Engineer: Which surface of the target does this nanobody cover?

Analyst: A mostly helical face of a putative pre-16S rRNA nuclease from Actinomycetota, plus a neighboring loop and strand. All structures and binding outcomes here are computed, so treat them as plausible estimates rather than measurements.

Engineer: The target sequence is: MRVLGLDIGSVRVGVAISDPSGSVAVPRTVLDAKRLFDDPSELKAIVEDEGVGLLVVGLPVTMAGEEGPQADRARSAGDALGAALGVPVEYFDERLTSAEASAAMRSGGVKTRDQRGRIDAAAAALMLQAYLDSRKARRSDGK

The starting binder is: QVQLQESGGGLVQPGGSLRLSCAASGTPFSFFILGWYRQAPGKERELVASIILYDIPLYAESVEGRFTISRDNVKNTLYLQMNSLKPEDTAMYYCRDFLRRSWGQGTQVTVSS

Predicted complex (target, then binder):
Amino acid sequence: MRVLGLDIGSVRVGVAISDPSGSVAVPRTVLDAKRLFDDPSELKAIVEDEGVGLLVVGLPVTMAGEEGPQADRARSAGDALGAALGVPVEYFDERLTSAEASAAMRSGGVKTRDQRGRIDAAAAALMLQAYLDSRKARRSDGK
Amino acid sequence: QVQLQESGGGLVQPGGSLRLSCAASGTPFSFFILGWYRQAPGKERELVASIILYDIPLYAESVEGRFTISRDNVKNTLYLQMNSLKPEDTAMYYCRDFLRRSWGQGTQVTVSS
Repeated sequence: MRVLGLDIGSVRVGVAISDPSGSVAVPRTVLDAKRLFDDPSELKAIVEDEGVGLLVVGLPVTMAGEEGPQADRARSAGDALGAALGVPVEYFDERLTSAEASAAMRSGGVKTRDQRGRIDAAAAALMLQAYLDSRKARRSDGK
Repeated sequence: QVQLQESGGGLVQPGGSLRLSCAASGTPFSFFILGWYRQAPGKERELVASIILYDIPLYAESVEGRFTISRDNVKNTLYLQMNSLKPEDTAMYYCRDFLRRSWGQGTQVTVSS
């Protein structure tokens, strides 16, 4: 079962997808946030065509672990997309994603719109990979 | 477990060039994001360059235009071509696979007349 990772921003949504075994995340695409919220057809096509069984939405909490307005928006957007797509949603604490890797993706200047979109998709893949690794660790402990 | 081995450092005059290499043994490099850090004596490590998705390089302002990051996926090797070297580039240089959380021992670059 494939897992879809979403990094929901105010302007753009980074999209990543897992392999069929749910082990390895890869970047998939970047979508315009307003257009996606108005019409989720493009994301629905990905879900249906790839056989996605779960959405994982990054949750931007404060370093203290508090959920502010950004986290509230992510939950509202994730709930709405899950309902529209007919797919369950899980939220993943973005503090568990490497801050080092996220900062590295933002060092220096992005030269083109295409590179900016590919970096946004890569950031979603980073978050999704952290989720998949965390899930694998729990399964190994539970045996 | 991934082991990273940096090489190619040395002593060079200002204006000179060096090419650093980093080889991974065990598990290959992840394909998403790799990078080079440096640490001068008494200073914190700083990110110098990263490469995203095989072909999107990002550079710290202090090295842009002088350094080039690249990777060879067949050889499983990460490179840093350093041109127009300055004394302030003197540091221990480390490669980094951001998904593997691994560090190597580093390779010393010294730029001195």

Numbering is sequential along each chain, with no antibody scheme. Edited positions are the binder's, and the residues they touch are the target's. What comes of F to I at position 32, I to F at position 33 and F to Y at position 98?

Analyst: In CDR1, F32 touches A25, V26, P27 and A125, and I33 touches A104 and M105. In CDR3, F98 meets E100, A101 and A104. Predicted binding is weaker, and no reliable pose emerges. Reshaping side chains against these small alanines may spoil the fit.

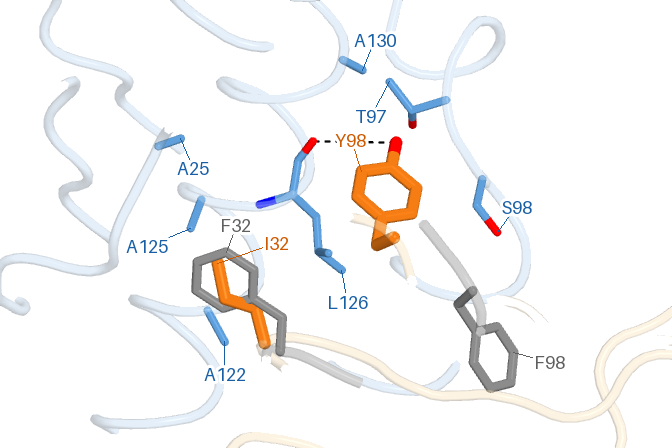
F to I at position 32 and F to Y at position 98 near target A25, A125 and L126, with old side chains gray, new ones orange and target residues blue. Throughout, dashed lines are the polar contacts of just the one model drawn; the text counts only contacts that most of the models share.

Engineer: And L to Y at position 53, I to Y at position 56 and F to Y at position 98?

Analyst: In CDR2, L53 rests on R118 and A122, and I56 on Q115, R118 and I119. F98 lies by A101. The trial scores below the start, with an uncertain pose. Three tyrosines may add too much bulk or polarity.

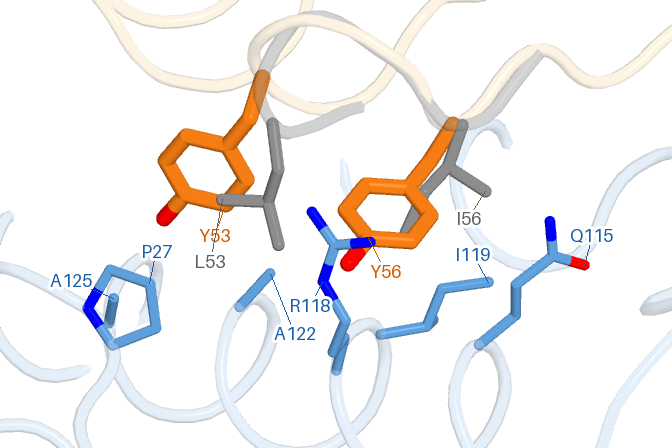
L to Y at position 53 and I to Y at position 56, near target R118 and I119.

Engineer: What about I to Y at position 56 with F to W at position 98?

Analyst: The old residues cover the patches around I119 and A101, respectively. Predicted affinity is lower. Larger rings could crowd the helices, but there is no dependable pose to show it.

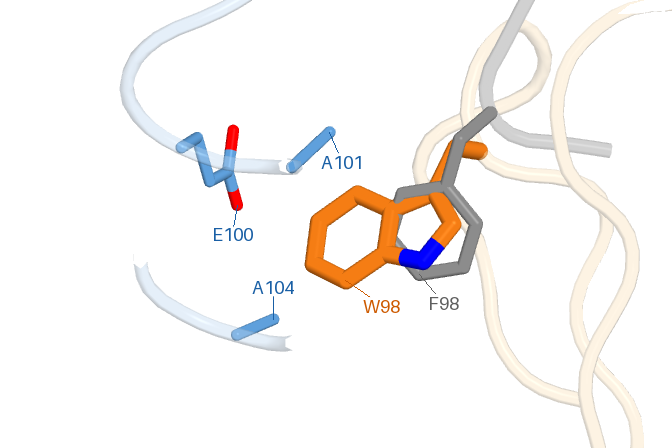
F to W at position 98, near target E100, A101 and A104.

Engineer: F to Y at position 31 and S to Y at position 50?

Analyst: F31 contacts V26 and P27, while S50 grazes A104. This is a poorer predicted binder, with no settled placement. Tyrosine may not fit the serine's space.

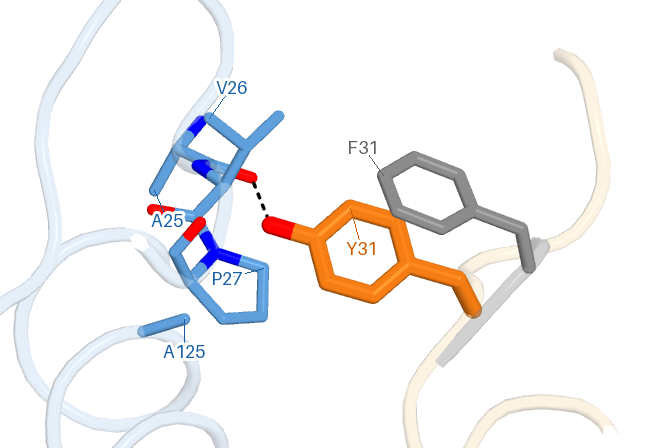
F to Y at position 31, near target V26 and P27.

Engineer: L to F at position 53, D to N at position 55 and Y to L at position 59?

Analyst: L53 touches R118 and A122, D55 forms a salt bridge with R118, and Y59 has no steady partner. The edits are predicted to destabilize the complex, leaving the pose unclear. Removing the bridge's negative charge may contribute.

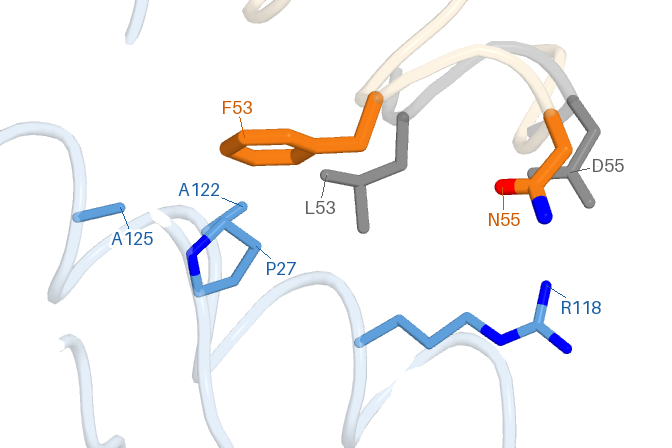
L to F at position 53 and D to N at position 55, near target R118 and A122.

Engineer: F to P at position 31 and I to F at position 56?

Analyst: F31 lies against V26 and P27, and I56 against Q115, R118 and I119. Predicted binding is much stronger, and this becomes the working design. P31 makes no steady contact, and F56 keeps the same partners. Binder F32 and L99 gain Q129 and F98 gains L126, while F32 leaves P27 and I33 leaves A104 and M105. Proline may reshape CDR1, though neither edit is isolated.

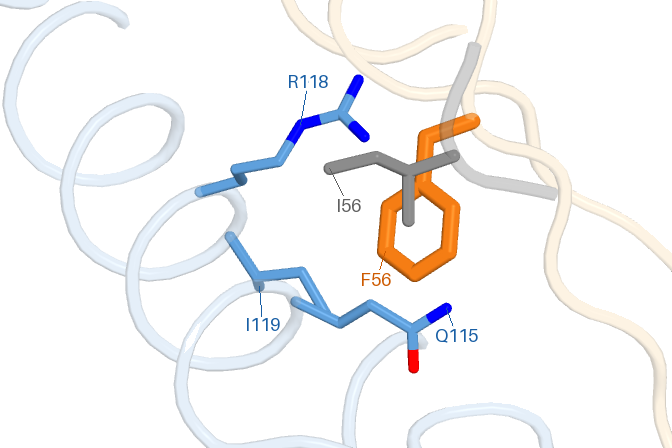
I to F at position 56, near target Q115, R118 and I119.

Engineer: From there, F to V at position 32 and L to Q at position 99?

Analyst: F32 covers A25, A125, L126 and Q129, and L99 covers L126, Q129 and A130. The trial scores below the working design. V32 touches P27, A122, A125 and L126, while Q99 hydrogen-bonds to Q129 and the A25 backbone. Those bonds may not repay the lost hydrophobic bulk.

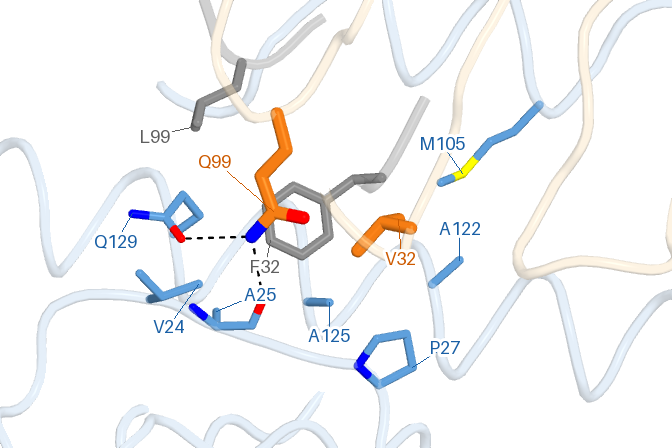
F to V at position 32 and L to Q at position 99, near target A25, A125 and Q129.

Engineer: Suppose F to V at position 32 comes with F to I at position 56?

Analyst: F32 sits in the A125 patch, and F56 on Q115, R118 and I119. Predicted affinity is lower. V32 meets A122, A125 and L126, and I56 retains only R118. Both trials with V32 fall short, suggesting that the ring at 32 is useful.

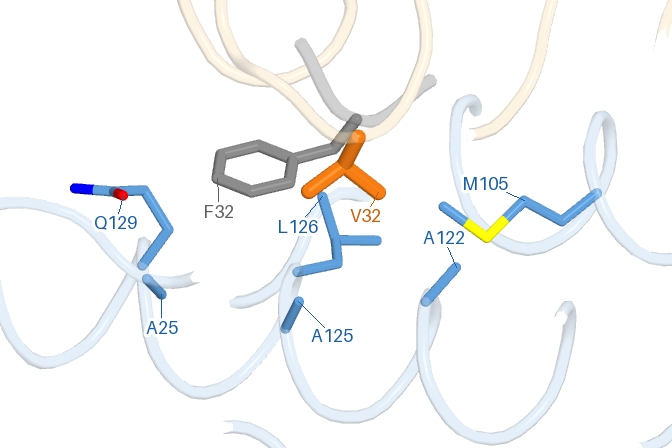
F to V at position 32, near target A122, A125 and L126.

Engineer: L to S at position 58 and F to H at position 98?

Analyst: L58 touches the target loop at G109 and V110, and F98 touches E100 and L126. Predicted binding is far weaker, without a reliable pose. Both replacements are more polar, which probably costs hydrophobic packing.

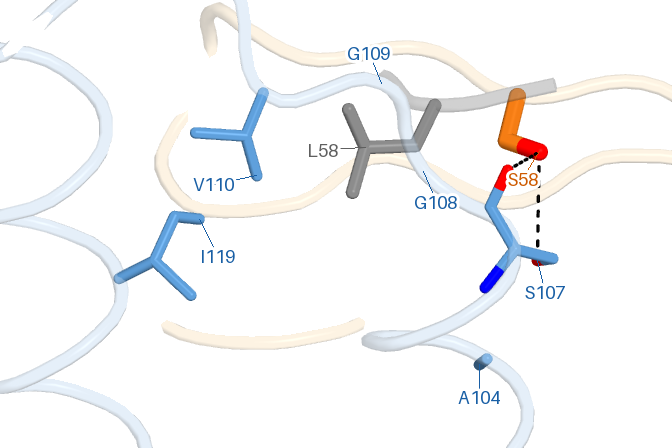
L to S at position 58, near target G109 and V110.

Engineer: I to L at position 33, F to I at position 56 and L to Q at position 99?

Analyst: I33 only brushes L126, F56 meets Q115, R118 and I119, and L99 meets L126, Q129 and A130. The result is a poorer predicted binder. L33 reaches A101, M105 and L126, I56 keeps all three partners, and Q99 hydrogen-bonds to Q129. These contacts do not explain the decline.

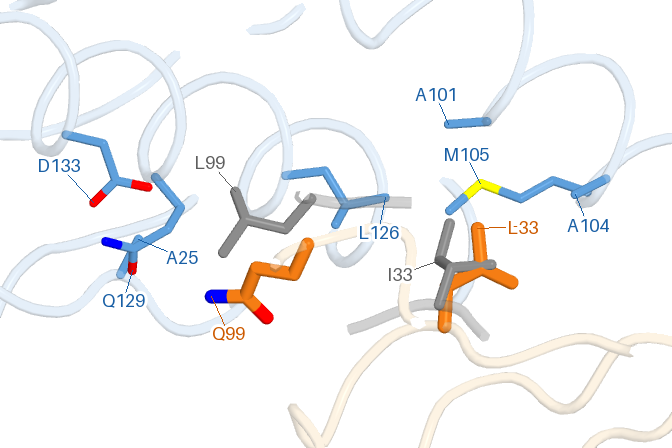
I to L at position 33 and L to Q at position 99, near target M105, L126 and Q129.

Engineer: L to D at position 53, L to F at position 58 and L to R at position 99?

Analyst: L53 now touches P27 and A122, L58 the G109 loop, and L99 the L126 helix. Predicted affinity is much lower, and placement is uncertain. Putting charges on largely nonpolar patches is a plausible cause.

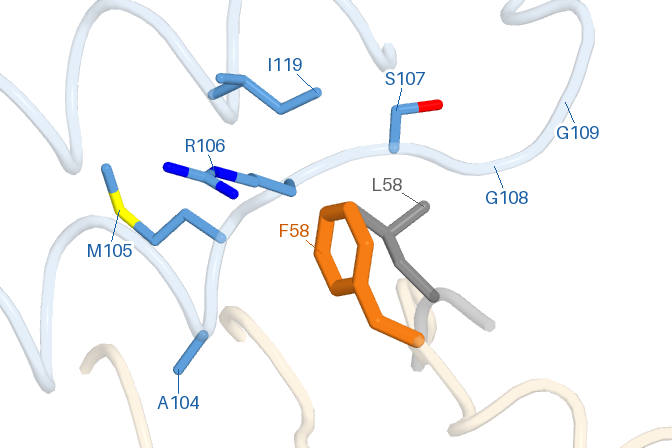
L to F at position 58, near target M105 and G109.

Engineer: F to R at position 56 and F to R at position 98?

Analyst: F56 lies along Q115, R118 and I119, and F98 against E100 and L126. This scores far below the working design, with no trustworthy pose. Aromatic packing is presumably lost, and binder R56 may repel target R118.

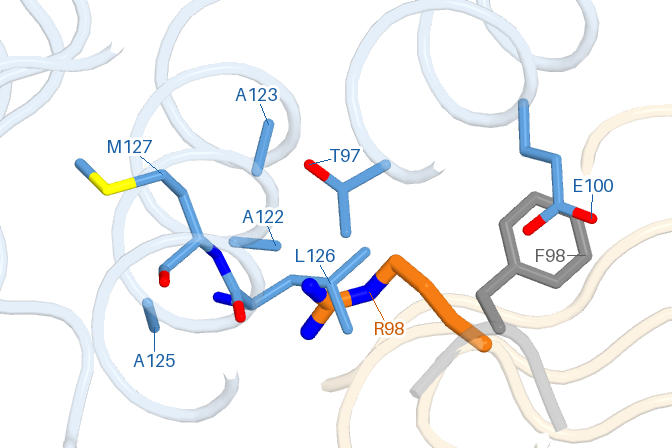
F to R at position 98, near target E100 and L126.

Engineer: Y to D at position 59 and L to F at position 99?

Analyst: Y59 skims S107, G108 and G109, while L99 rests on L126, Q129 and A130. The pair is predicted to destabilize the complex greatly, and the pose is unresolved. Y59 might support CDR2, or F99 might crowd the helix.

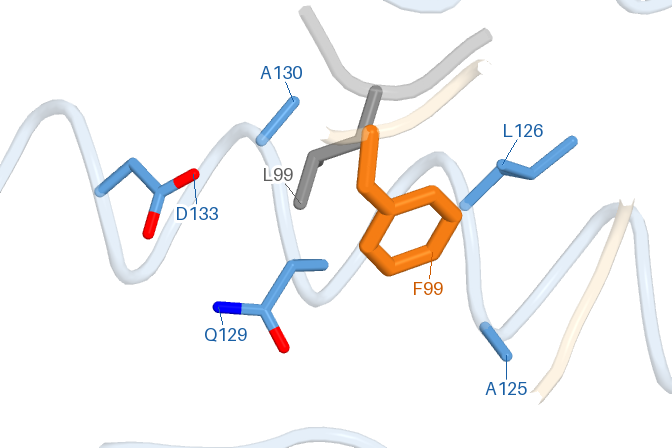
L to F at position 99, near target L126, Q129 and A130.

Engineer: L to I at position 53, D to E at position 55 and L to K at position 99?

Analyst: L53 contacts P27 and A122, D55 pairs with R118, and L99 sits by L126. Predicted binding is much weaker, with no clear pose. Lysine's charge may be costly, though the two conservative edits also alter branching and reach.

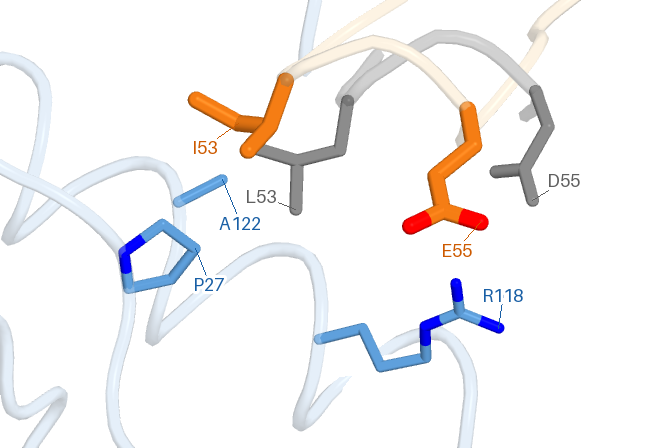
L to I at position 53 and D to E at position 55, near target P27, R118 and A122.

Engineer: I to V at position 52, F to I at position 56 and L to Q at position 99?

Analyst: I52 touches I119, F56 touches Q115, R118 and I119, and L99 touches L126, Q129 and A130. Predicted affinity is higher, so all three edits enter the working design. V52 and I56 keep those partners, and Q99 retains L126. Binder I33 regains A104 and M105, and Y37 hydrogen-bonds to E100. The same edits at 56 and 99 fell short alongside L33, suggesting that trimming position 52, keeping I33, or both help the binder settle.

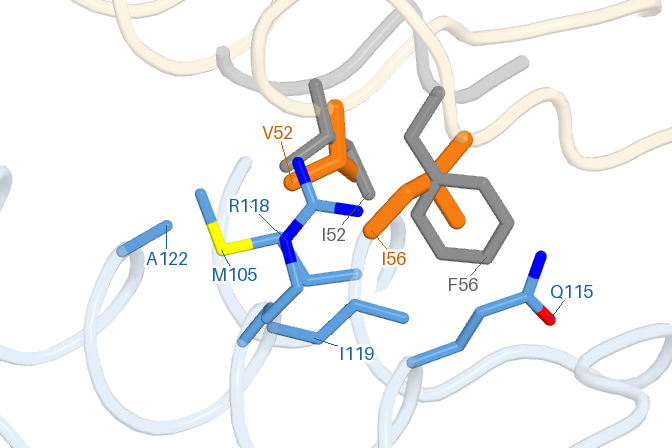
I to V at position 52 and F to I at position 56, near target R118 and I119.

Engineer: I to Q at position 56, R to H at position 96 and R to M at position 101?

Analyst: I56 covers the I119 patch, and R96 forms a salt bridge with E100. Binder R101 touches target T97 and hydrogen-bonds to the backbone of target L96. This is a far poorer predicted binder, lacking a reliable pose. Losing both arginines probably removes polar anchors.

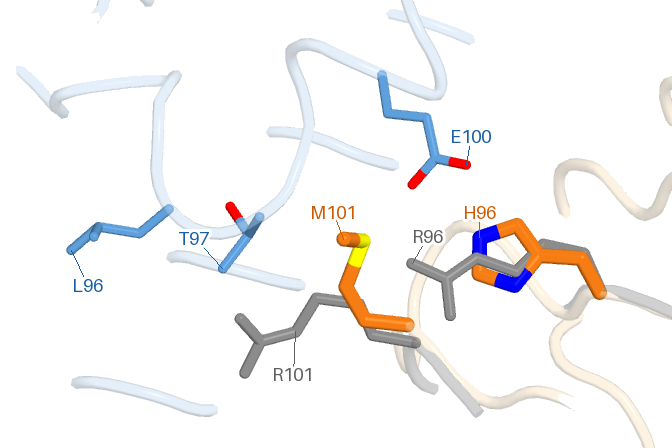
R to H at position 96 and R to M at position 101, near target L96, T97 and E100.

Engineer: L to R at position 53, F to W at position 98 and R to F at position 101?

Analyst: L53 meets R118 and A122, F98 meets E100, A101 and A104, and R101 holds target L96 and T97. The trial scores far below the working design, with placement uncertain. Repulsion from R118, crowding and a lost hydrogen bond could each contribute.

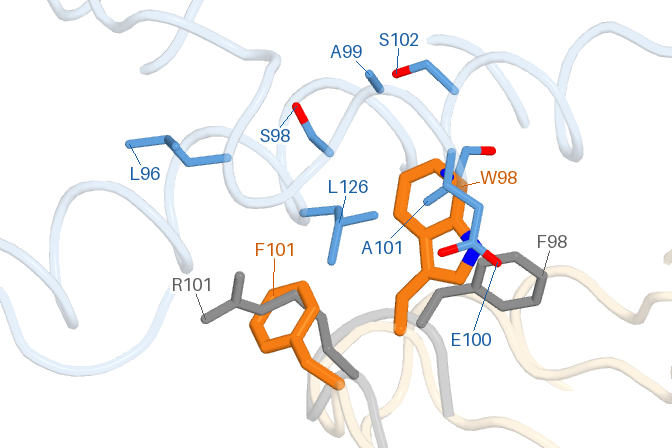
F to W at position 98 and R to F at position 101, near target L96, E100 and A101.

Engineer: L to E at position 53 and I to N at position 56?

Analyst: Both old residues flank R118, with L53 also on A122 and I56 on Q115 and I119. Predicted affinity is far lower, and no dependable pose appears. Despite R118's charge, these positions seem to need nonpolar packing.

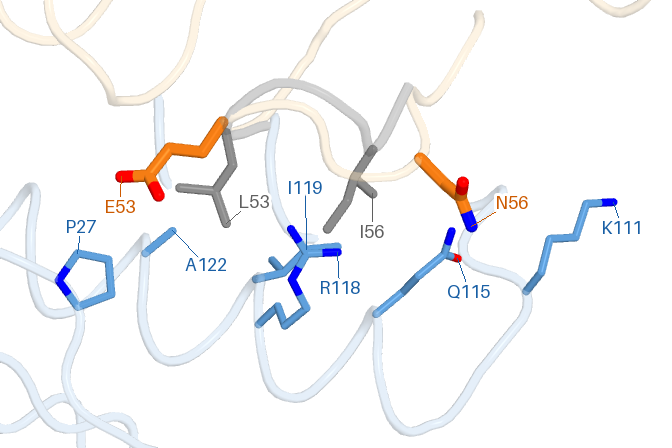
L to E at position 53 and I to N at position 56, near target R118, I119 and A122.

Engineer: Which design is best overall?

Analyst: The one with F to P at position 31, I to V at position 52 and L to Q at position 99, with position 56 back to isoleucine. Its predicted binding is far stronger than the start's, and its modelled interface is moderately confident.

Its sequence is: QVQLQESGGGLVQPGGSLRLSCAASGTPFSPFILGWYRQAPGKERELVASIVLYDIPLYAESVEGRFTISRDNVKNTLYLQMNSLKPEDTAMYYCRDFQRRSWGQGTQVTVSS

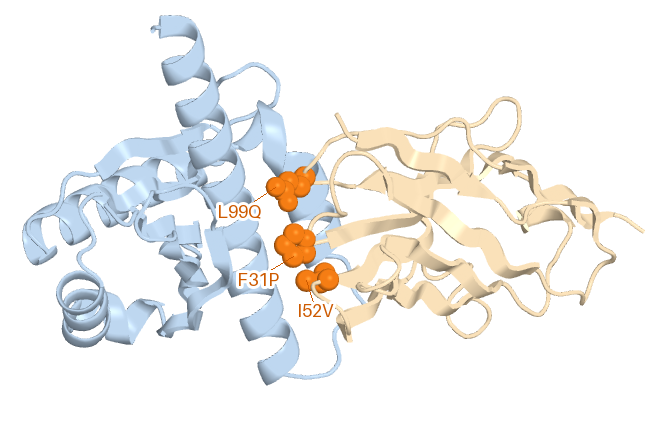
The final complex, with the target pale blue, the binder pale orange and side chains that differ from the start as orange spheres.

Engineer: What does this target want from a binder?

Analyst: The predictions favor hydrophobic packing along its helices: phenylalanine at 32 against A125 and L126, phenylalanine at 98 against A101 and A104, aliphatic residues at 33, 47 and 58 around A104 and M105, and compact nonpolar ones at 52, 53 and 56 around I119 and A122. Position 56 also accommodates phenylalanine, 99 takes leucine or glutamine depending on context, and 31 need not touch the target.

They also favor keeping the polar links from binder D55 to target R118, binder Y37 and R96 to target E100, and binder R101 to the target's L96 backbone. They disfavor charges at 53, 56, 98 or 99, polar residues at 56, and replacing either phenylalanine, though every edit came with others, so individual blame remains an inference.